The binder covers a surface of a helix-turn-helix domain-containing protein where a helical stretch, rich in arginine and other polar side chains, lies beside strands that expose hydrophobic residues. The binder is an antibody Fv, numbered sequentially along each chain. All structures and effects of sequence changes are inferred from computational prediction, and none is measured.

Target: MARINLDSNDYLGAKEAAVIWGKNEAYVRNSIRQSPKKWPKGSYRLFDNRQIVVTVEGMESATGEPDPRKNKTAAN

Starting design: VH: EVQLEQSGAELMKPGASVKISCKATGYTFTDYIIEWIKQRPGHSLEWIGEINISNGNTYYNEKVKGKVTFTADASSNTAYMQLSSLTSEDSAVYYCARFGLLDHYWGQGTTLTVSS VL: DIELTQSPATLSVTPGDSVSLSCRASQSVDKYLHWYQQKSHESPRLLIKYASELESGIPSRFSGSGSGTDFTLSINSVETEDFGVYFCQQGWDLPFTFGGGTKLDIK

The predicted pose of the binder on its target:
Amino acid sequence: MARINLDSNDYLGAKEAAVIWGKNEAYVRNSIRQSPKKWPKGSYRLFDNRQIVVTVEGMESATGEPDPRKNKTAAN
Amino acid sequence: EVQLEQSGAELMKPGASVKISCKATGYTFTDYIIEWIKQRPGHSLEWIGEINISNGNTYYNEKVKGKVTFTADASSNTAYMQLSSLTSEDSAVYYCARFGLLDHYWGQGTTLTVSS
Amino acid sequence: DIELTQSPATLSVTPGDSVSLSCRASQSVDKYLHWYQQKSHESPRLLIKYASELESGIPSRFSGSGSGTDFTLSINSVETEDFGVYFCQQGWDLPFTFGGGTKLDIK
Repeated sequence: MARINLDSNDYLGAKEAAVIWGKNEAYVRNSIRQSPKKWPKGSYRLFDNRQIVVTVEGMESATGEPDPRKNKTAAN
Repeated sequence: EVQLEQSGAELMKPGASVKISCKATGYTFTDYIIEWIKQRPGHSLEWIGEINISNGNTYYNEKVKGKVTFTADASSNTAYMQLSSLTSEDSAVYYCARFGLLDHYWGQGTTLTVSS
Repeated sequence: DIELTQSPATLSVTPGDSVSLSCRASQSVDKYLHWYQQKSHESPRLLIKYASELESGIPSRFSGSGSGTDFTLSINSVETEDFGVYFCQQGWDLPFTFGGGTKLDIK
């Protein structure tokens, strides 16, 4: 049985994820609404009708950009 | 409470241009996308396109290429759609809307009549 | 563009009847299919989101089912206030598209 580890760096709040990838804070919600097919099944969930949690896989697929935290070269 | 309030009915001559406004209240305007939808009398709804207020990006349905332009004014929380070179086929009710992940909000509609 | 085909074009029913309205997509839209009701001279009203989720404030006699390409809106025991036109809309891929509508006439 696979267990979810909430201490993992693989789960991010939408605003935090957007900032990490260098997008505006509304990016995640707007991307899901505009292009849901870019978000793999299970890569995001809406909680309490307001809070969005995403996976790193979801962000990489939707943006087409790898997780910036894995590459610490010269990034701002 | 989220509200989208559109400008009033317009009666226009062929060849003119018109600008329809959509004022948003009850939410952070600059965080969302505004949709524009056309409905001719007795017809279905046609999605015209959208403007992502958070980054200024626009998407237009190919069917309206060269006909419409979307803009927004963050200081007045207002989105605009301009239609150019009007013809009788532009006579319709035009809606602005905010399609969210859970909540969809529609303006009351703006009736445009183009007659010679 | 993803084409949505609604059938039938018109239904005439007696209050109390139960009905089903069909929406078929030209390609899969997964669960990103929404249903609207529109009454004369009004803005569309969202009824069902994501194929089967009832919008807050909508009577429970409305329900939705389906995924992929075939979707159904059901009304159990139609009431006179249900008169109007019903549209499906896909939110899967741009440009977003609407079906042609089903007009529900109440005798």

In the starting model, heavy-chain E35 and E50 form salt bridges with the target's R33, and heavy-chain L101 lies against its R29, I32, R33 and I52. Light-chain D93 pairs with target K37. The starting design serves as the current lead until a mutant surpasses it.

The first mutant carries heavy-chain L102K, replacing a CDR-H3 leucine that rests on target L46 and N49. The modelled complex appears far less stable than the current lead's. No reliable pose emerges, plausibly because lysine brings a positive charge to a hydrophobic spot near target R50.

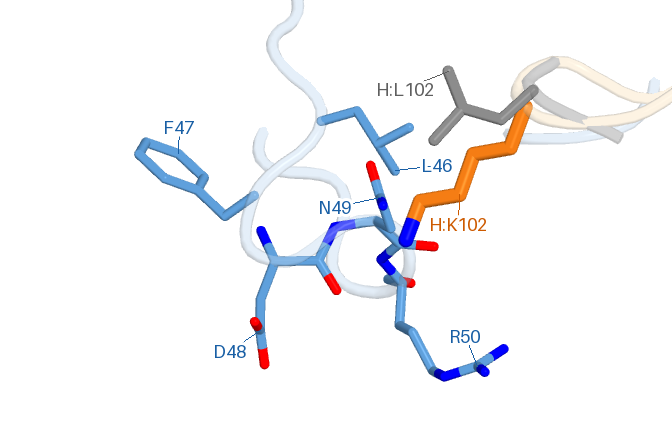
Heavy-chain L102K laid onto the starting pose, with the old side chain gray, the new one orange, and target residues L46 to R50 blue. Dashes in these pictures mark polar contacts in a single prediction; the discussion ignores those that don't recur across predictions.

Light-chain D30V replaces a CDR-L1 aspartate with no steady target contact. This mutant is predicted to underperform the current lead by a wide margin. Its placement is uncertain, and the contacts do not explain the loss, though attraction to the target's nearby K41 may matter.

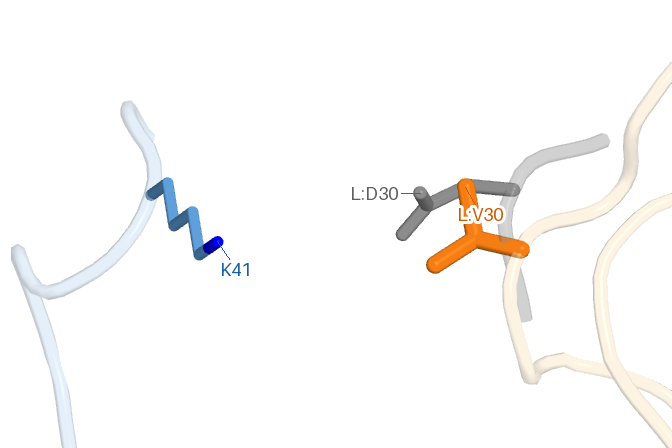
Light-chain D30V beside target K41.

Heavy-chain Y32V changes the CDR-H1 tyrosine that lies against target R29. We would expect binding to be much weaker than the current lead's. Again the model finds no dependable arrangement. An aromatic ring offers arginine a broad face, which the short, branched valine probably cannot supply.

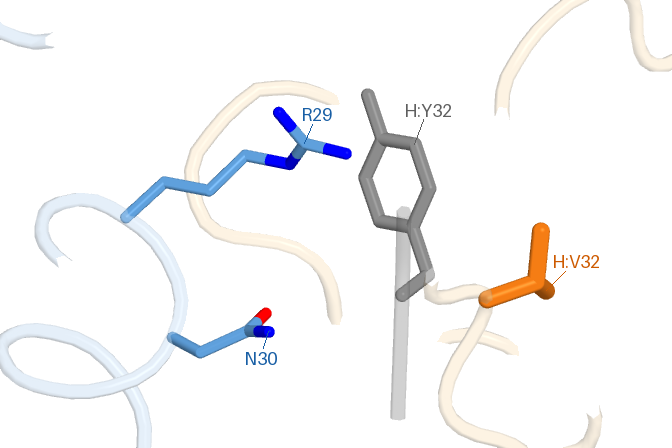
Heavy-chain Y32V with target R29 and N30.

Heavy-chain L102F exchanges the leucine on target L46 and N49 for an aromatic residue. The predicted complex appears more stable, and this mutant becomes the current lead. The ring meets target L46, R50 and I52, while heavy-chain L101 reaches L46 and heavy-chain D103 gains a salt bridge with R50. Fuller coverage of the hydrophobic patch and the new charge pair seem to outweigh the approach of heavy-chain R98 to R50.

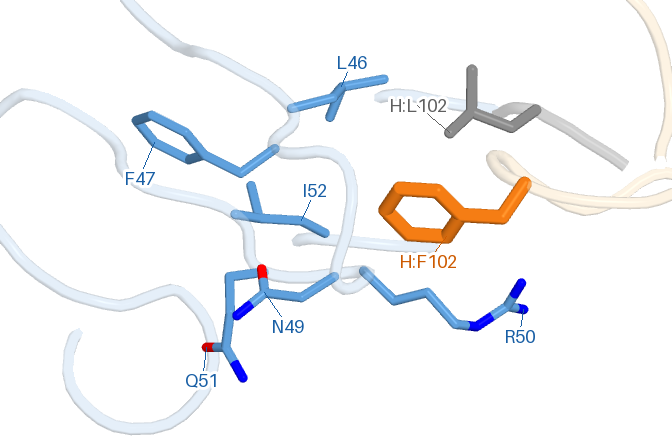
Heavy-chain L102F among target L46, N49, R50 and I52.

The next mutant combines heavy-chain Y32V, at the contact with target R29, and light-chain W92F, whose tryptophan covers target P36 and K37. It falls far short of the current lead in predicted binding. The valine has no steady partner, the phenylalanine keeps only K37, and both salt bridges to target R33 disappear. Since Y32V alone was already damaging, the cost of W92F cannot be judged.

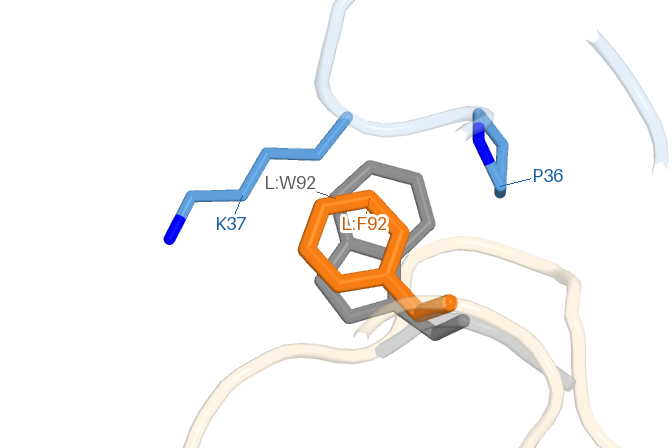
Light-chain W92F with target P36 and K37.

Heavy-chain D103A removes the carboxylate paired with target R50. Expected binding is much weaker than the current lead's. No trustworthy pose is found, which suggests that this salt bridge helps anchor CDR-H3 on the strands.

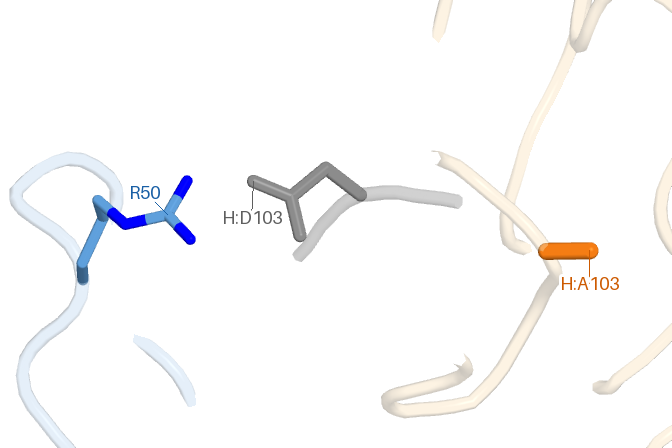
Heavy-chain D103A laid onto the earlier design's pose, beside target R50.

Heavy-chain Y32E puts an acid in place of the ring against target R29. The modelled complex appears far less stable than the current lead's. Glutamate only grazes R29, and heavy-chain D31 loses its backbone hydrogen bond to target N30. As with valine, the missing ring is the likely cause, and an opposite charge does not compensate.

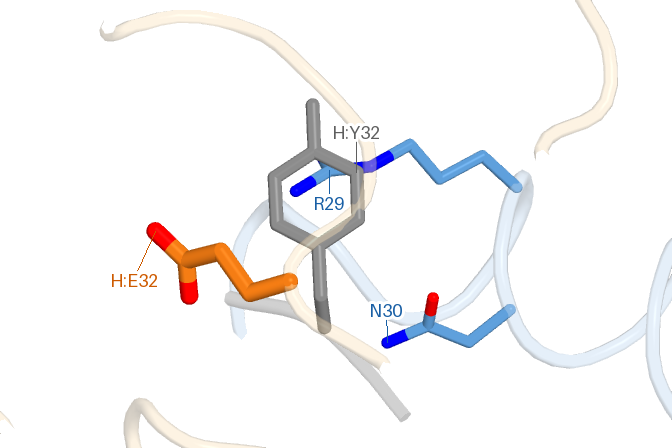
Heavy-chain Y32E near target R29 and N30.

Heavy-chain G100H adds a side chain where glycine only brushes target R33. This mutant is predicted to underperform the current lead. Histidine lies against target R29 and hydrogen-bonds to R50, so the new contacts do not account for the decline. The loop may need glycine's small size or conformational freedom.

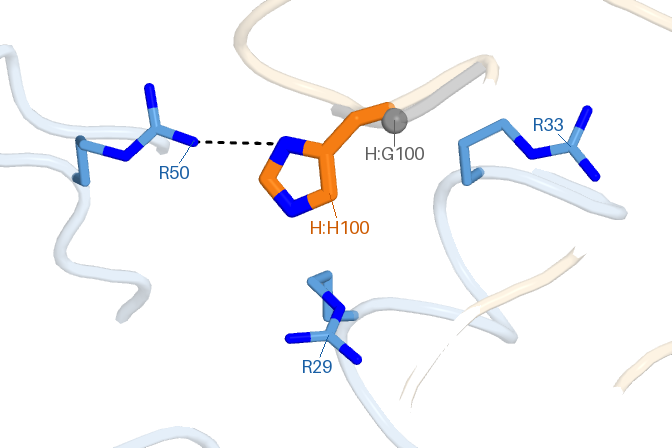
Heavy-chain G100H with target R29, R33 and R50.

Heavy-chain D31S and F99R come together. The aspartate touches target A26 and makes backbone hydrogen bonds to R29 and N30, while the phenylalanine rests on target R33 and makes a backbone hydrogen bond to it. We would expect stronger binding, and the pair enters the current lead. The backbone bonds persist, the A26 contact is lost, and light-chain F96 shifts from R33 to target Q34. The new arginine even puts a like charge near R33. These contacts offer no clear explanation, and neither replacement can be credited separately.

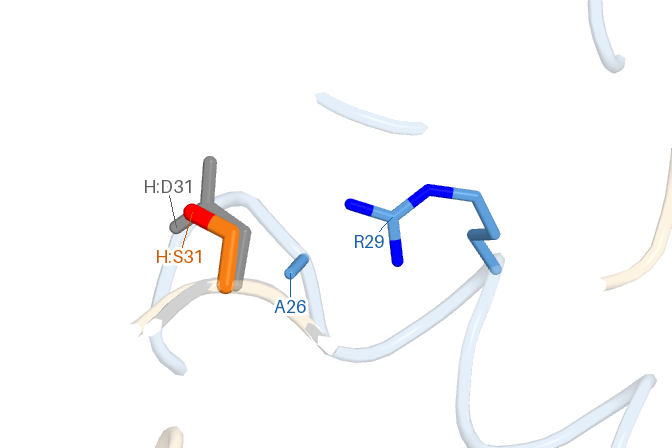
Heavy-chain D31S beside target A26 and R29.

Light-chain L54R alters a CDR-L2 leucine with no lasting target contact. The predicted complex appears about as stable as the current lead's, and the replacement is not kept. Arginine also finds no partner, consistent with a position outside the interface.

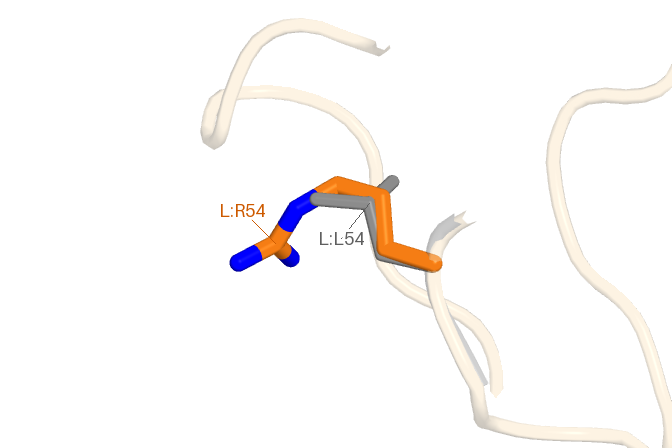
Light-chain L54R, with no target residue close enough to draw.

Light-chain K31E reverses the charge of a CDR-L1 residue that also lacks a steady contact. The mutant roughly matches the current lead in predicted binding and is set aside. Glutamate stays unpaired, so adding negative charge seems of little use without a basic partner in reach.

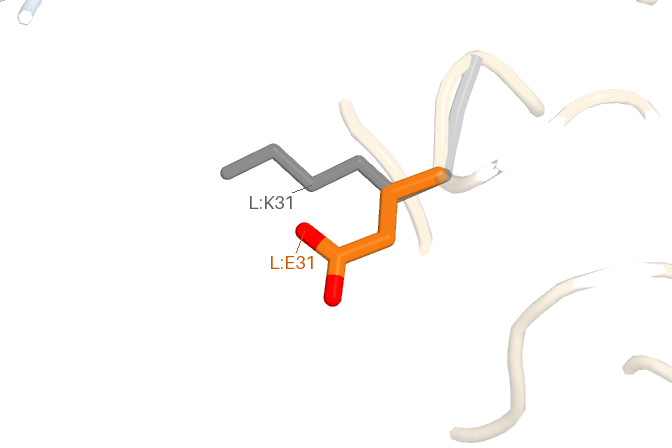
Light-chain K31E, with no target residue near enough to show.

Heavy-chain S31Q lengthens the residue that makes backbone hydrogen bonds to target R29 and N30. Expected binding is on par with the current lead's, so serine stays. Glutamine preserves those bonds, touches target A26 and hydrogen-bonds to E25. The backbone may do most of the work here, since an exposed side-chain hydrogen bond often merely replaces one to water.

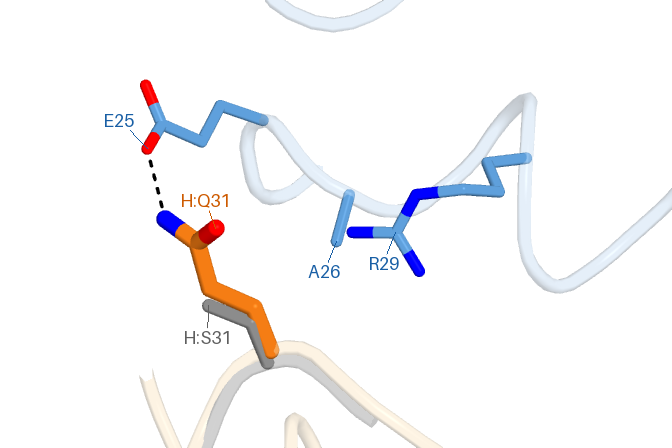
Heavy-chain S31Q with target E25, A26 and R29.

Heavy-chain F102Y, at the ring covering target L46, R50 and I52, is combined with light-chain Y32N, whose tyrosine rests on target P36 and hydrogen-bonds to Y44. The modelled complex appears far less stable than the current lead's. The new tyrosine trades L46 for N49 and bonds to the backbone of target Q51. Asparagine hardly reaches P36 and loses Y44, and heavy-chain S54 releases target N24. This mutant alone cannot apportion the loss.

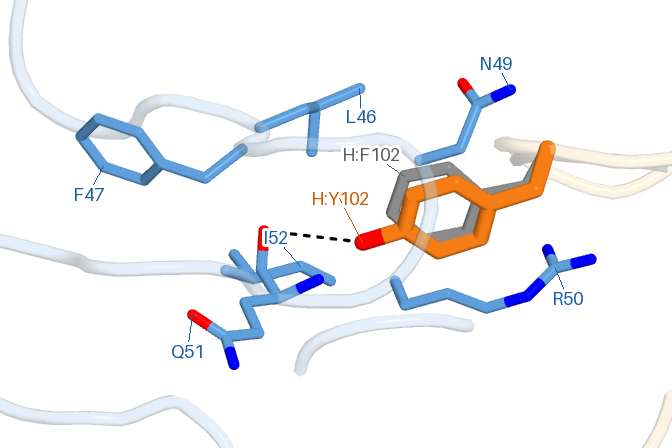
Heavy-chain F102Y among target L46, N49, R50, Q51 and I52.

Heavy-chain F102H places a smaller, polar ring at the contact with target L46, R50 and I52. It is predicted to underperform the current lead. Histidine keeps L46 and hydrogen-bonds to target N49 but leaves R50 and I52, and the heavy-chain D103 salt bridge breaks. A larger, more hydrophobic ring probably holds the loop better.

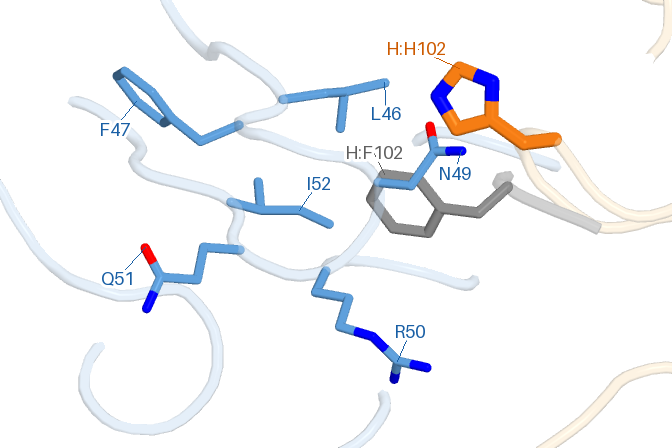
Heavy-chain F102H with target L46, N49, R50 and I52.

Light-chain Y32H replaces the tyrosine that meets target P36 and Y44. We would expect stronger binding, and this mutant becomes the current lead. Histidine retains both the proline contact and the hydrogen bond, and heavy-chain R99 now lies against target R33. A compact ring may allow a closer fit, although the contacts change too little to be sure.

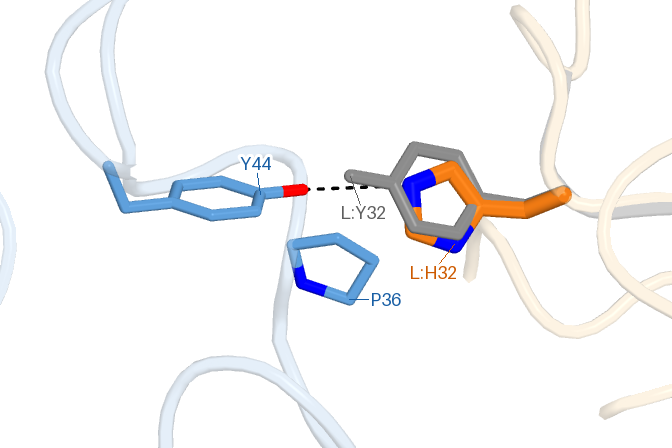
Light-chain Y32H with target P36 and Y44.

Heavy-chain F102Y, now by itself, adds a hydroxyl to the ring on target L46, R50 and I52. The predicted complex appears about as stable as the current lead's, and phenylalanine is retained. Tyrosine hydrogen-bonds to the backbone of target F47 and Q51, but the I52 contact and the bond from light-chain H32 to target Y44 are lost. Gains and losses may cancel. This tolerance points to light-chain Y32N as the likelier problem in the earlier pair, although the backgrounds differ.

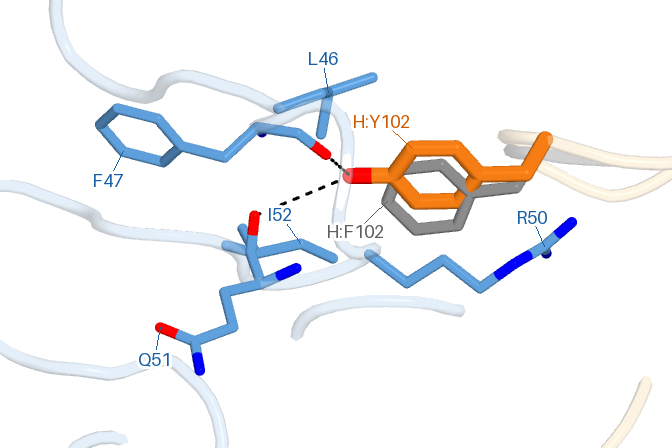
Heavy-chain F102Y with target L46, F47, R50, Q51 and I52.

The best design carries heavy-chain D31S, F99R and L102F with light-chain Y32H. It is predicted to bind far better than the starting design, with a confidently modelled interface in which light-chain D30 also pairs with target K41.

Final design: VH: EVQLEQSGAELMKPGASVKISCKATGYTFTSYIIEWIKQRPGHSLEWIGEINISNGNTYYNEKVKGKVTFTADASSNTAYMQLSSLTSEDSAVYYCARRGLFDHYWGQGTTLTVSS VL: DIELTQSPATLSVTPGDSVSLSCRASQSVDKHLHWYQQKSHESPRLLIKYASELESGIPSRFSGSGSGTDFTLSINSVETEDFGVYFCQQGWDLPFTFGGGTKLDIK

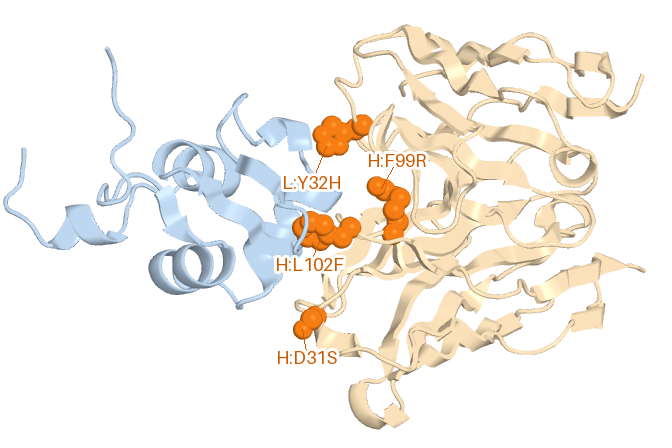
The final complex, with the target pale blue, the binder pale orange and side chains that differ from the start as orange spheres.

The predictions favor a binder that meets this target's basic residues with well-placed acids: heavy-chain E35 and E50 at R33, heavy-chain D103 at R50, and light-chain D30 and D93 at K41 and K37. Of these, only D103 and D30 were varied, and both appear important. The patch around target L46 and I52 suits phenylalanine or tyrosine at heavy-chain 102, beside heavy-chain L101. Target R29 prefers the tyrosine at heavy-chain 32, while P36 and Y44 suit a hydrogen-bonding ring at light-chain 32, with histidine the best tried. Heavy-chain 31 accepts serine or glutamine, and the replacements at light-chain 31 and 54 matter little. The models argue against lysine or histidine at heavy-chain 102, valine or glutamate at heavy-chain 32, and histidine in place of heavy-chain G100, even where such a side chain adds a hydrogen bond.